Mutating a nanobody against a deaminase

The target is 2-iminobutanoate/2-iminopropanoate deaminase.

Target sequence: MRVLQPAEWSKPRGFSHGVAFDGPGKWIVLAGQTGGENGEYQPDMAAQVGTALKRIVKLLGEAGAGPEHIVRLTWYLTSRSEYEAAGGGIGAAWKETLGRNFPPSTLLYIDGLVDQRAKVEIEVTAFVPGA

Starting nanobody, numbered sequentially: QVQLVETGGGLVQAGGSLRLSCVASGGTDRIYAMGWFRQAPGKERDFVAGISWSDGSAYYQDSVKGRFTISRDNAKNTVYLQMNSLKPEDTAVYYCKADLLQNGRISYELGVWGRGTLVTVSS

This is the structural model for those sequences.
Amino acid sequence: MRVLQPAEWSKPRGFSHGVAFDGPGKWIVLAGQTGGENGEYQPDMAAQVGTALKRIVKLLGEAGAGPEHIVRLTWYLTSRSEYEAAGGGIGAAWKETLGRNFPPSTLLYIDGLVDQRAKVEIEVTAFVPGA
Amino acid sequence: QVQLVETGGGLVQAGGSLRLSCVASGGTDRIYAMGWFRQAPGKERDFVAGISWSDGSAYYQDSVKGRFTISRDNAKNTVYLQMNSLKPEDTAVYYCKADLLQNGRISYELGVWGRGTLVTVSS
């Protein structure tokens, strides 16, 4: 895996501009994960982020992959102000699940998610280099 | 460079109140959110409360909901933490943090911290 960083660009913190792969491997494409579990949603956005990330790590584990294999992450969020305010809680949830893995990512605020209680949906693609 | 100065810490009896202030200066147009963290002796720094700079929406850790209120004054580049019904477990150094934009994104690993202000709650 090669991290893409133009020398003249400032180094990103908390994400990567891109990654590139040469050679064979296993692509893992996950459906978006909301913060729902067993038909329940925690009321705050940071808790929902934690649940969504834990579900993603579990799905990666089913494919023999971990957080270090994530190559693309997209956030769909229903509220700018909730995301801005919850930074410390979201950061804690990230550390607990993805650790210091900061894949290339996109973050969007949207009008809503399918379940009206959902405040976040996270979509992941991963790649495991192999033989 | 954004710089943060906290004030308002001190010694207070359990059940009492304190108001912390954090004044931001330098480059403040990049601030999108501010918040408070605390660090008790021997523990990691924990999130307490955050506030959106755009509309003043607030978020609180569960242990302080209903007791603490974060607010802001954008004209003064200041965030406040009103702490009521204080408990001995609230004893910590309280740090202000400003979250900054980078490439149109919020990075929770990127931010500016104040030096902290000590809050001691005696029983």

All structures here are computer models, and every effect on binding is predicted from them rather than measured.

What do N103M and S107K do to the starting nanobody? In CDR3, N103 grazes target S10, F15 and H17, while S107 hydrogen-bonds to the backbone of target R13. Computed binding goes down sharply, and the mutant has no reliable pose. Lysine may be too long to replace serine's bond, and its charge may sit poorly beside an arginine.

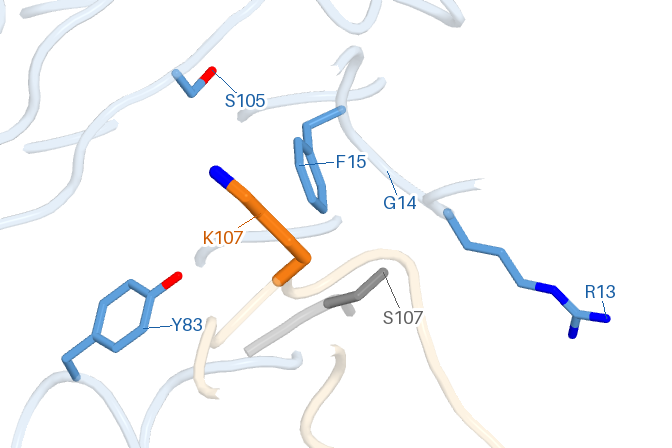
S107K near target R13, G14 and F15, with the old side chain gray, the new one orange and target residues blue. In every panel, a dashed line is a polar contact in that particular model; the text counts only contacts that most of the models share.

How about S52Y with I106L? S52 in CDR2 rests against the target helix at S81 and E84, hydrogen-bonding to the latter, and I106 in CDR3 leans on target Y83. Predicted affinity decreases steeply, with no trustworthy placement. A tyrosine ring probably cannot fit where serine does.

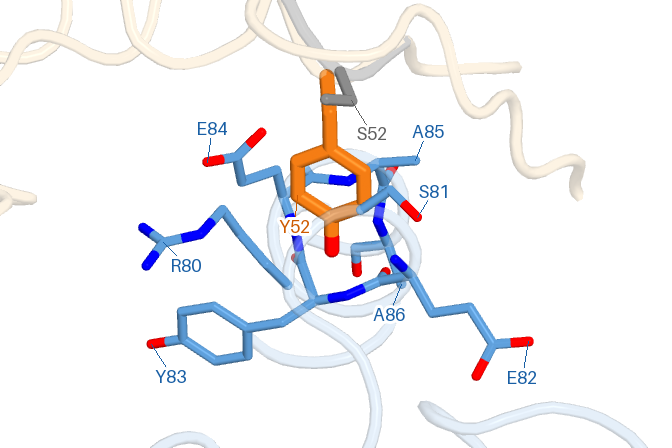
S52Y overlaid on the earlier pose, near target S81 and E84.

What happens with G50E and L110I? G50 in CDR2 brushes target A85, and L110 in CDR3 lies against target R13. The pair is predicted to be strongly deleterious, leaving the pose uncertain. Glycine may leave room for the target helix that a side chain would fill, though the isoleucine could also contribute.

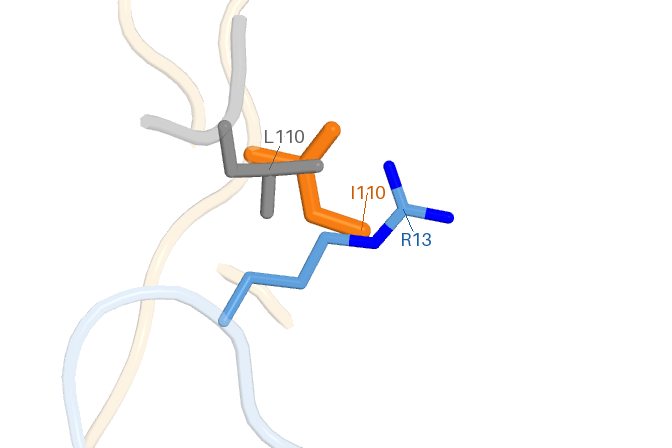
L110I overlaid on the earlier pose, beside target R13.

What if CDR3 takes R105G and I106P? The binder's R105 lies on target F15 and hydrogen-bonds to target S105, including its backbone, while I106 contacts target Y83. Predicted affinity increases, and this mutant becomes the parent sequence, the base for further mutations.

The pose shifts. G105 has no lasting contact, P106 grazes target H17, binder Y108 settles on target F15, and binder Q102 loses its hold on target K11, P12 and R13. Contacts alone do not explain the gain, but flexible glycine beside rigid proline may favor a better-fitting turn.

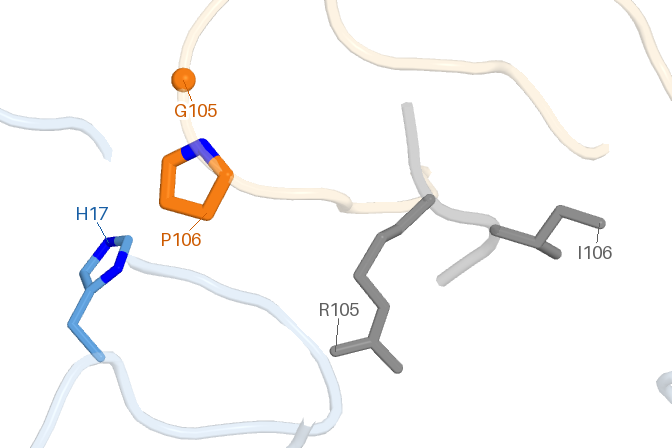
R105G and I106P near target H17, with the old binder overlaid on the new pose.

How do G50L and S52N fare in CDR2? G50 skims target A85, while S52 contacts target S81 and hydrogen-bonds to E84. The mutant scores far below the parent sequence and lacks a convincing pose. Both mutations add bulk close to the helix, so crowding is a plausible cause.

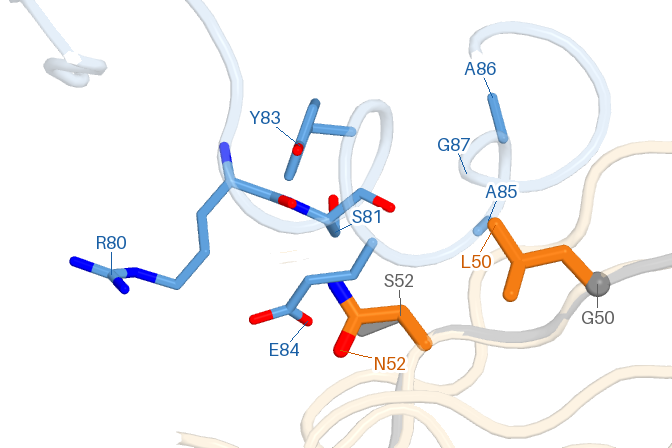
G50L and S52N overlaid on the earlier pose, near target S81, E84 and A85.

What comes of Y108G and G111L in CDR3? Y108 rests on target F15, and the backbone of G111 hydrogen-bonds to target R13. A much weaker binder is expected, with no dependable pose. Losing the ring removes a packing surface, and leucine may restrict a backbone shape that glycine allows.

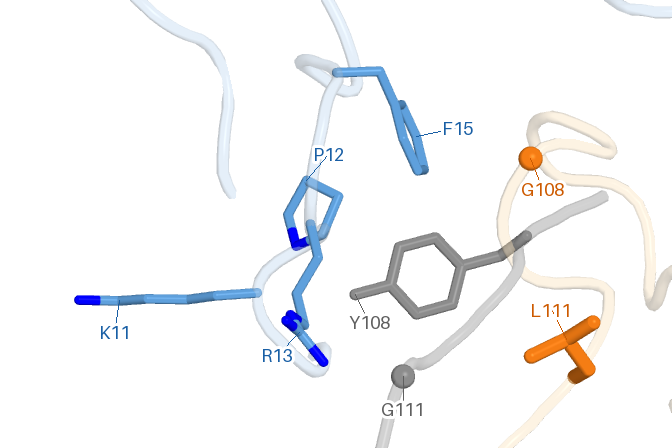
Y108G and G111L near target R13 and F15.

And A58G together with Y108E? A58 in CDR2 has only a glancing contact with target A85, while Y108 meets target F15. Computed binding drops a long way, and the nanobody cannot be placed with confidence. A charged glutamate is probably a poor substitute for an aromatic ring against phenylalanine.

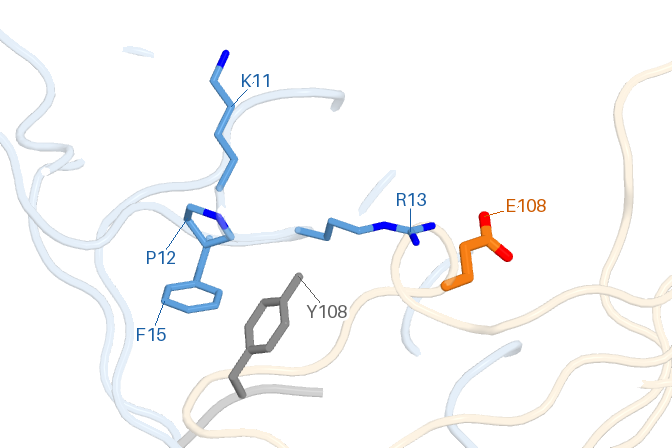
Y108E overlaid on the earlier pose, near target R13 and F15.

What is the effect of Y32T and Q102S? Y32 in CDR1 sits against target E84, and the binder's Q102 in CDR3 now has no persistent contact. Computed binding goes up, so both mutations join the parent sequence. T32 still sits against E84, and S102 remains unengaged. The contacts do not reveal why the pair helps, or which mutation matters.

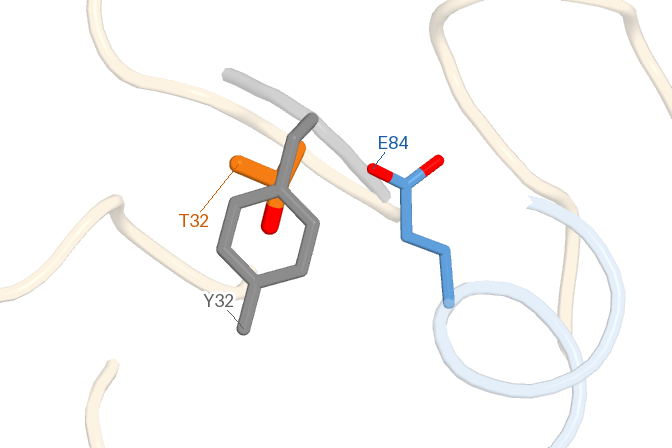
Y32T beside target E84.

Where do Y59Q and Y108V lead? Y59 in CDR2 hydrogen-bonds to target D44 and nestles against D44, A46, A85 and A86. Y108 has no stable contact in the current parent sequence. This mutant is expected to be a far weaker binder, and its pose is unresolved. Glutamine can form hydrogen bonds, but probably cannot cover those alanines as a flat ring does.

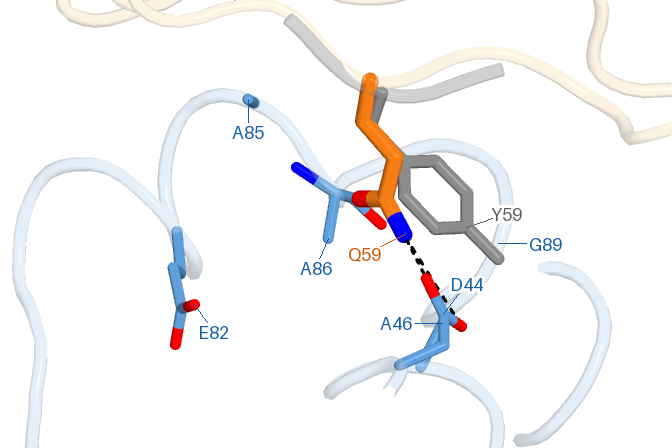
Y59Q near target D44, A46, A85 and A86.

What about T32D and S57A? T32 contacts target E84, while S57 in CDR2 lightly touches target S81 and A85. Predicted affinity decreases greatly, with no credible pose. Aspartate would put a negative charge beside the glutamate, a repulsion that neither tyrosine nor threonine brings. Losing serine's hydroxyl may matter too.

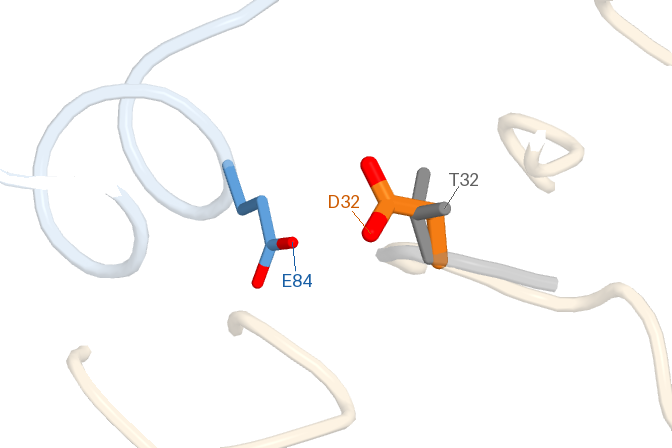
T32D overlaid on the earlier pose, beside target E84.

How does the nanobody respond to A33T and G105A? A33 in CDR1 lies against target E84, and the binder's G105 makes no regular contact. The combination is predicted to be highly deleterious, and no firm pose emerges. Branched threonine could crowd E84, or alanine could hinder the turn beside binder P106.

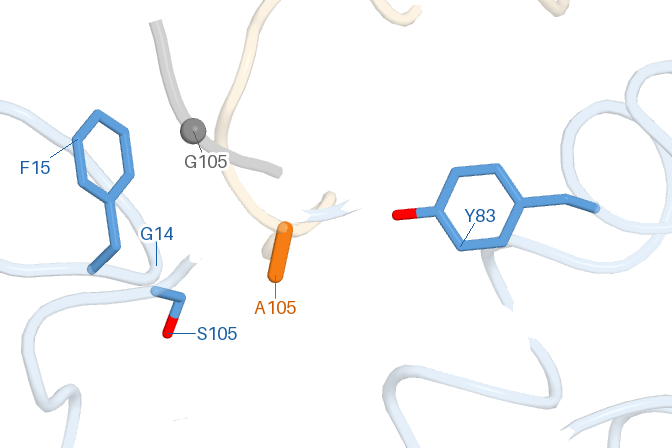
G105A overlaid on the earlier pose, near target F15, Y83 and S105.

What does G50L do alongside Y108S? G50 just reaches target A85, and Y108 has no consistent partner. The mutant scores well below the parent sequence, without a reliable placement. Every mutant that enlarges binder position 50 or removes the ring at 108 has fared badly in the predictions, though always with a second mutation present.

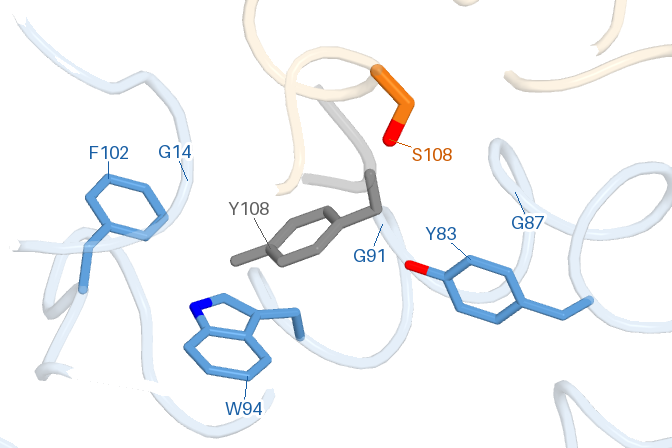
Y108S overlaid on the earlier pose, near target Y83, G87, G91 and W94.

What follows from Y108F and L110N? Y108 still lacks a settled contact, and L110 only brushes target R13. The pair is predicted to be beneficial and enters the parent sequence.

F108 tucks against target W75, on a strand, and G87, I90, G91 and W94, on a helix. N110 merely grazes R13. Nearby, the backbones of binder S107 and E109 gain hydrogen bonds to target Y83 and R13 respectively, and E109 meets target G14. Without a hydroxyl to bury, the ring plausibly suits this nonpolar pocket better, although N110 may share the credit.

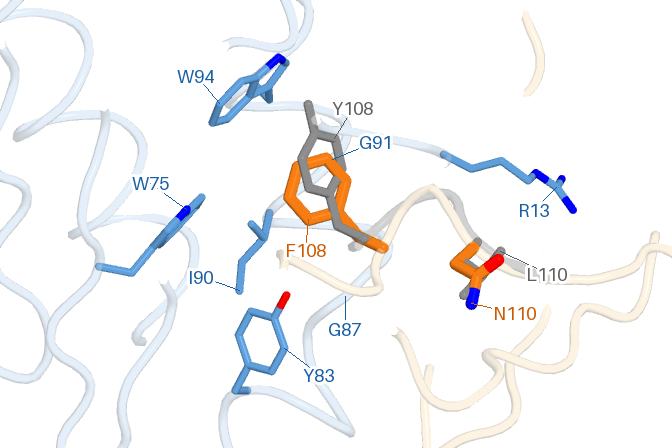
Y108F and L110N with target R13, W75, G87, I90, G91 and W94.

How do I51W and S57L play out in CDR2? Both original residues skim target A85, and S57 also grazes target S81. Computed binding goes down heavily, and the pose is in doubt. Tryptophan may disrupt the nanobody's own packing. Leucine, like alanine earlier, also removes the hydroxyl at binder position 57.

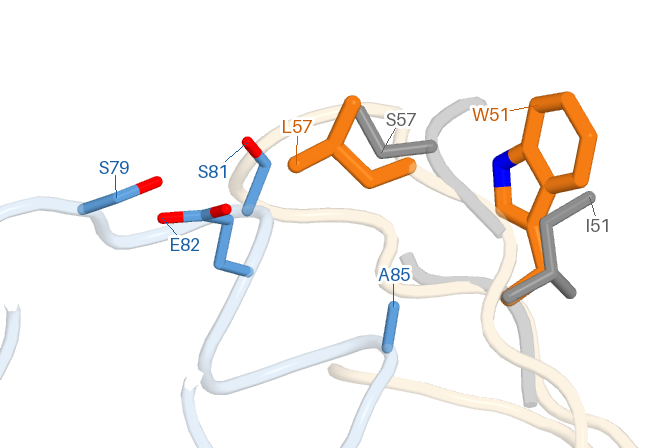
I51W and S57L overlaid on the earlier pose, near target S81 and A85.

What results from P106H and G111D? P106 now rests on target F15 and W75, and the backbone of G111 hydrogen-bonds to target R13. Predicted affinity decreases, so the parent sequence stands.

In a shifted pose, H106 lies against target H17 and D111 forms a salt bridge with R13. Binder F108 moves off target W75 and G87 toward F15 and S105, and binder S107 loses its bond to target Y83. The new salt bridge apparently cannot make up for unseating the phenylalanine.

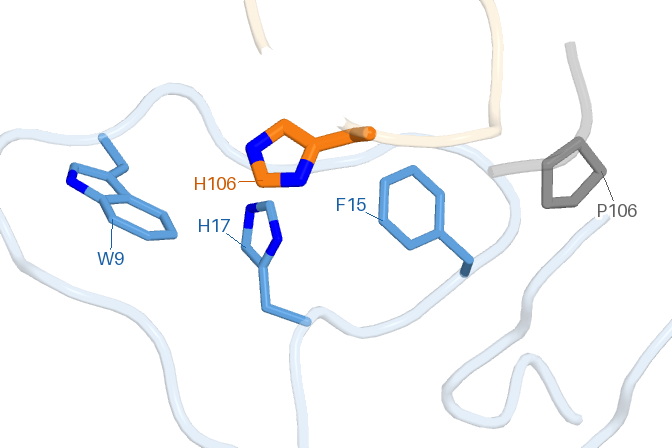
P106H near target W9, F15 and H17, with the old binder overlaid on the new pose.

The best design overall carries Y32T, Q102S, R105G, I106P, Y108F and L110N. It has a confidently modelled interface and is expected to be a much stronger binder than the starting nanobody.

Final sequence: QVQLVETGGGLVQAGGSLRLSCVASGGTDRITAMGWFRQAPGKERDFVAGISWSDGSAYYQDSVKGRFTISRDNAKNTVYLQMNSLKPEDTAVYYCKADLLSNGGPSFENGVWGRGTLVTVSS

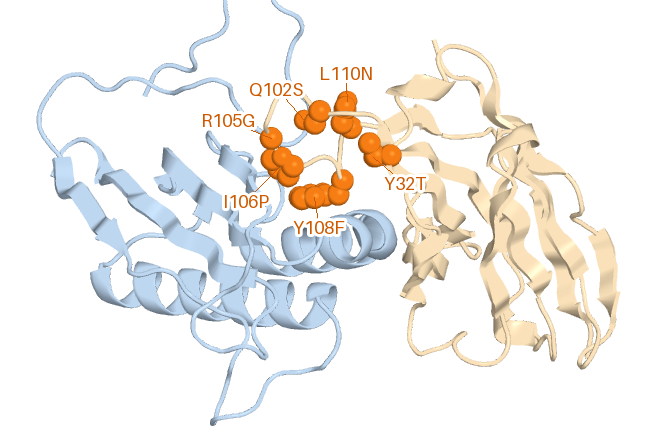
The final complex, with the target pale blue, the binder pale orange and side chains that differ from the start as orange spheres.

So what does this target want? The predictions favor aromatic anchors: binder F108 in the pocket around target W75, I90 and W94, and binder Y59 spanning target D44 and the neighboring alanines. Framework F37 and F47 add flat surfaces against target G88. Around target S81 and E84, they favor small side chains, with binder S52, S54 and D55 supplying hydrogen bonds and T32 and A33 packing. In CDR3, they favor glycine and proline at 105 and 106, with the proline on target F15 and W75, and backbone bonds from binder S107 to target Y83 and from E109 and G111 to target R13.

Since mutations come in pairs, individual blame is tentative. Still, the predictions argue against added bulk at binder positions 50 to 52, a negative charge at 32, losing the ring at 59 or 108, and trading the pocket contacts for a salt bridge.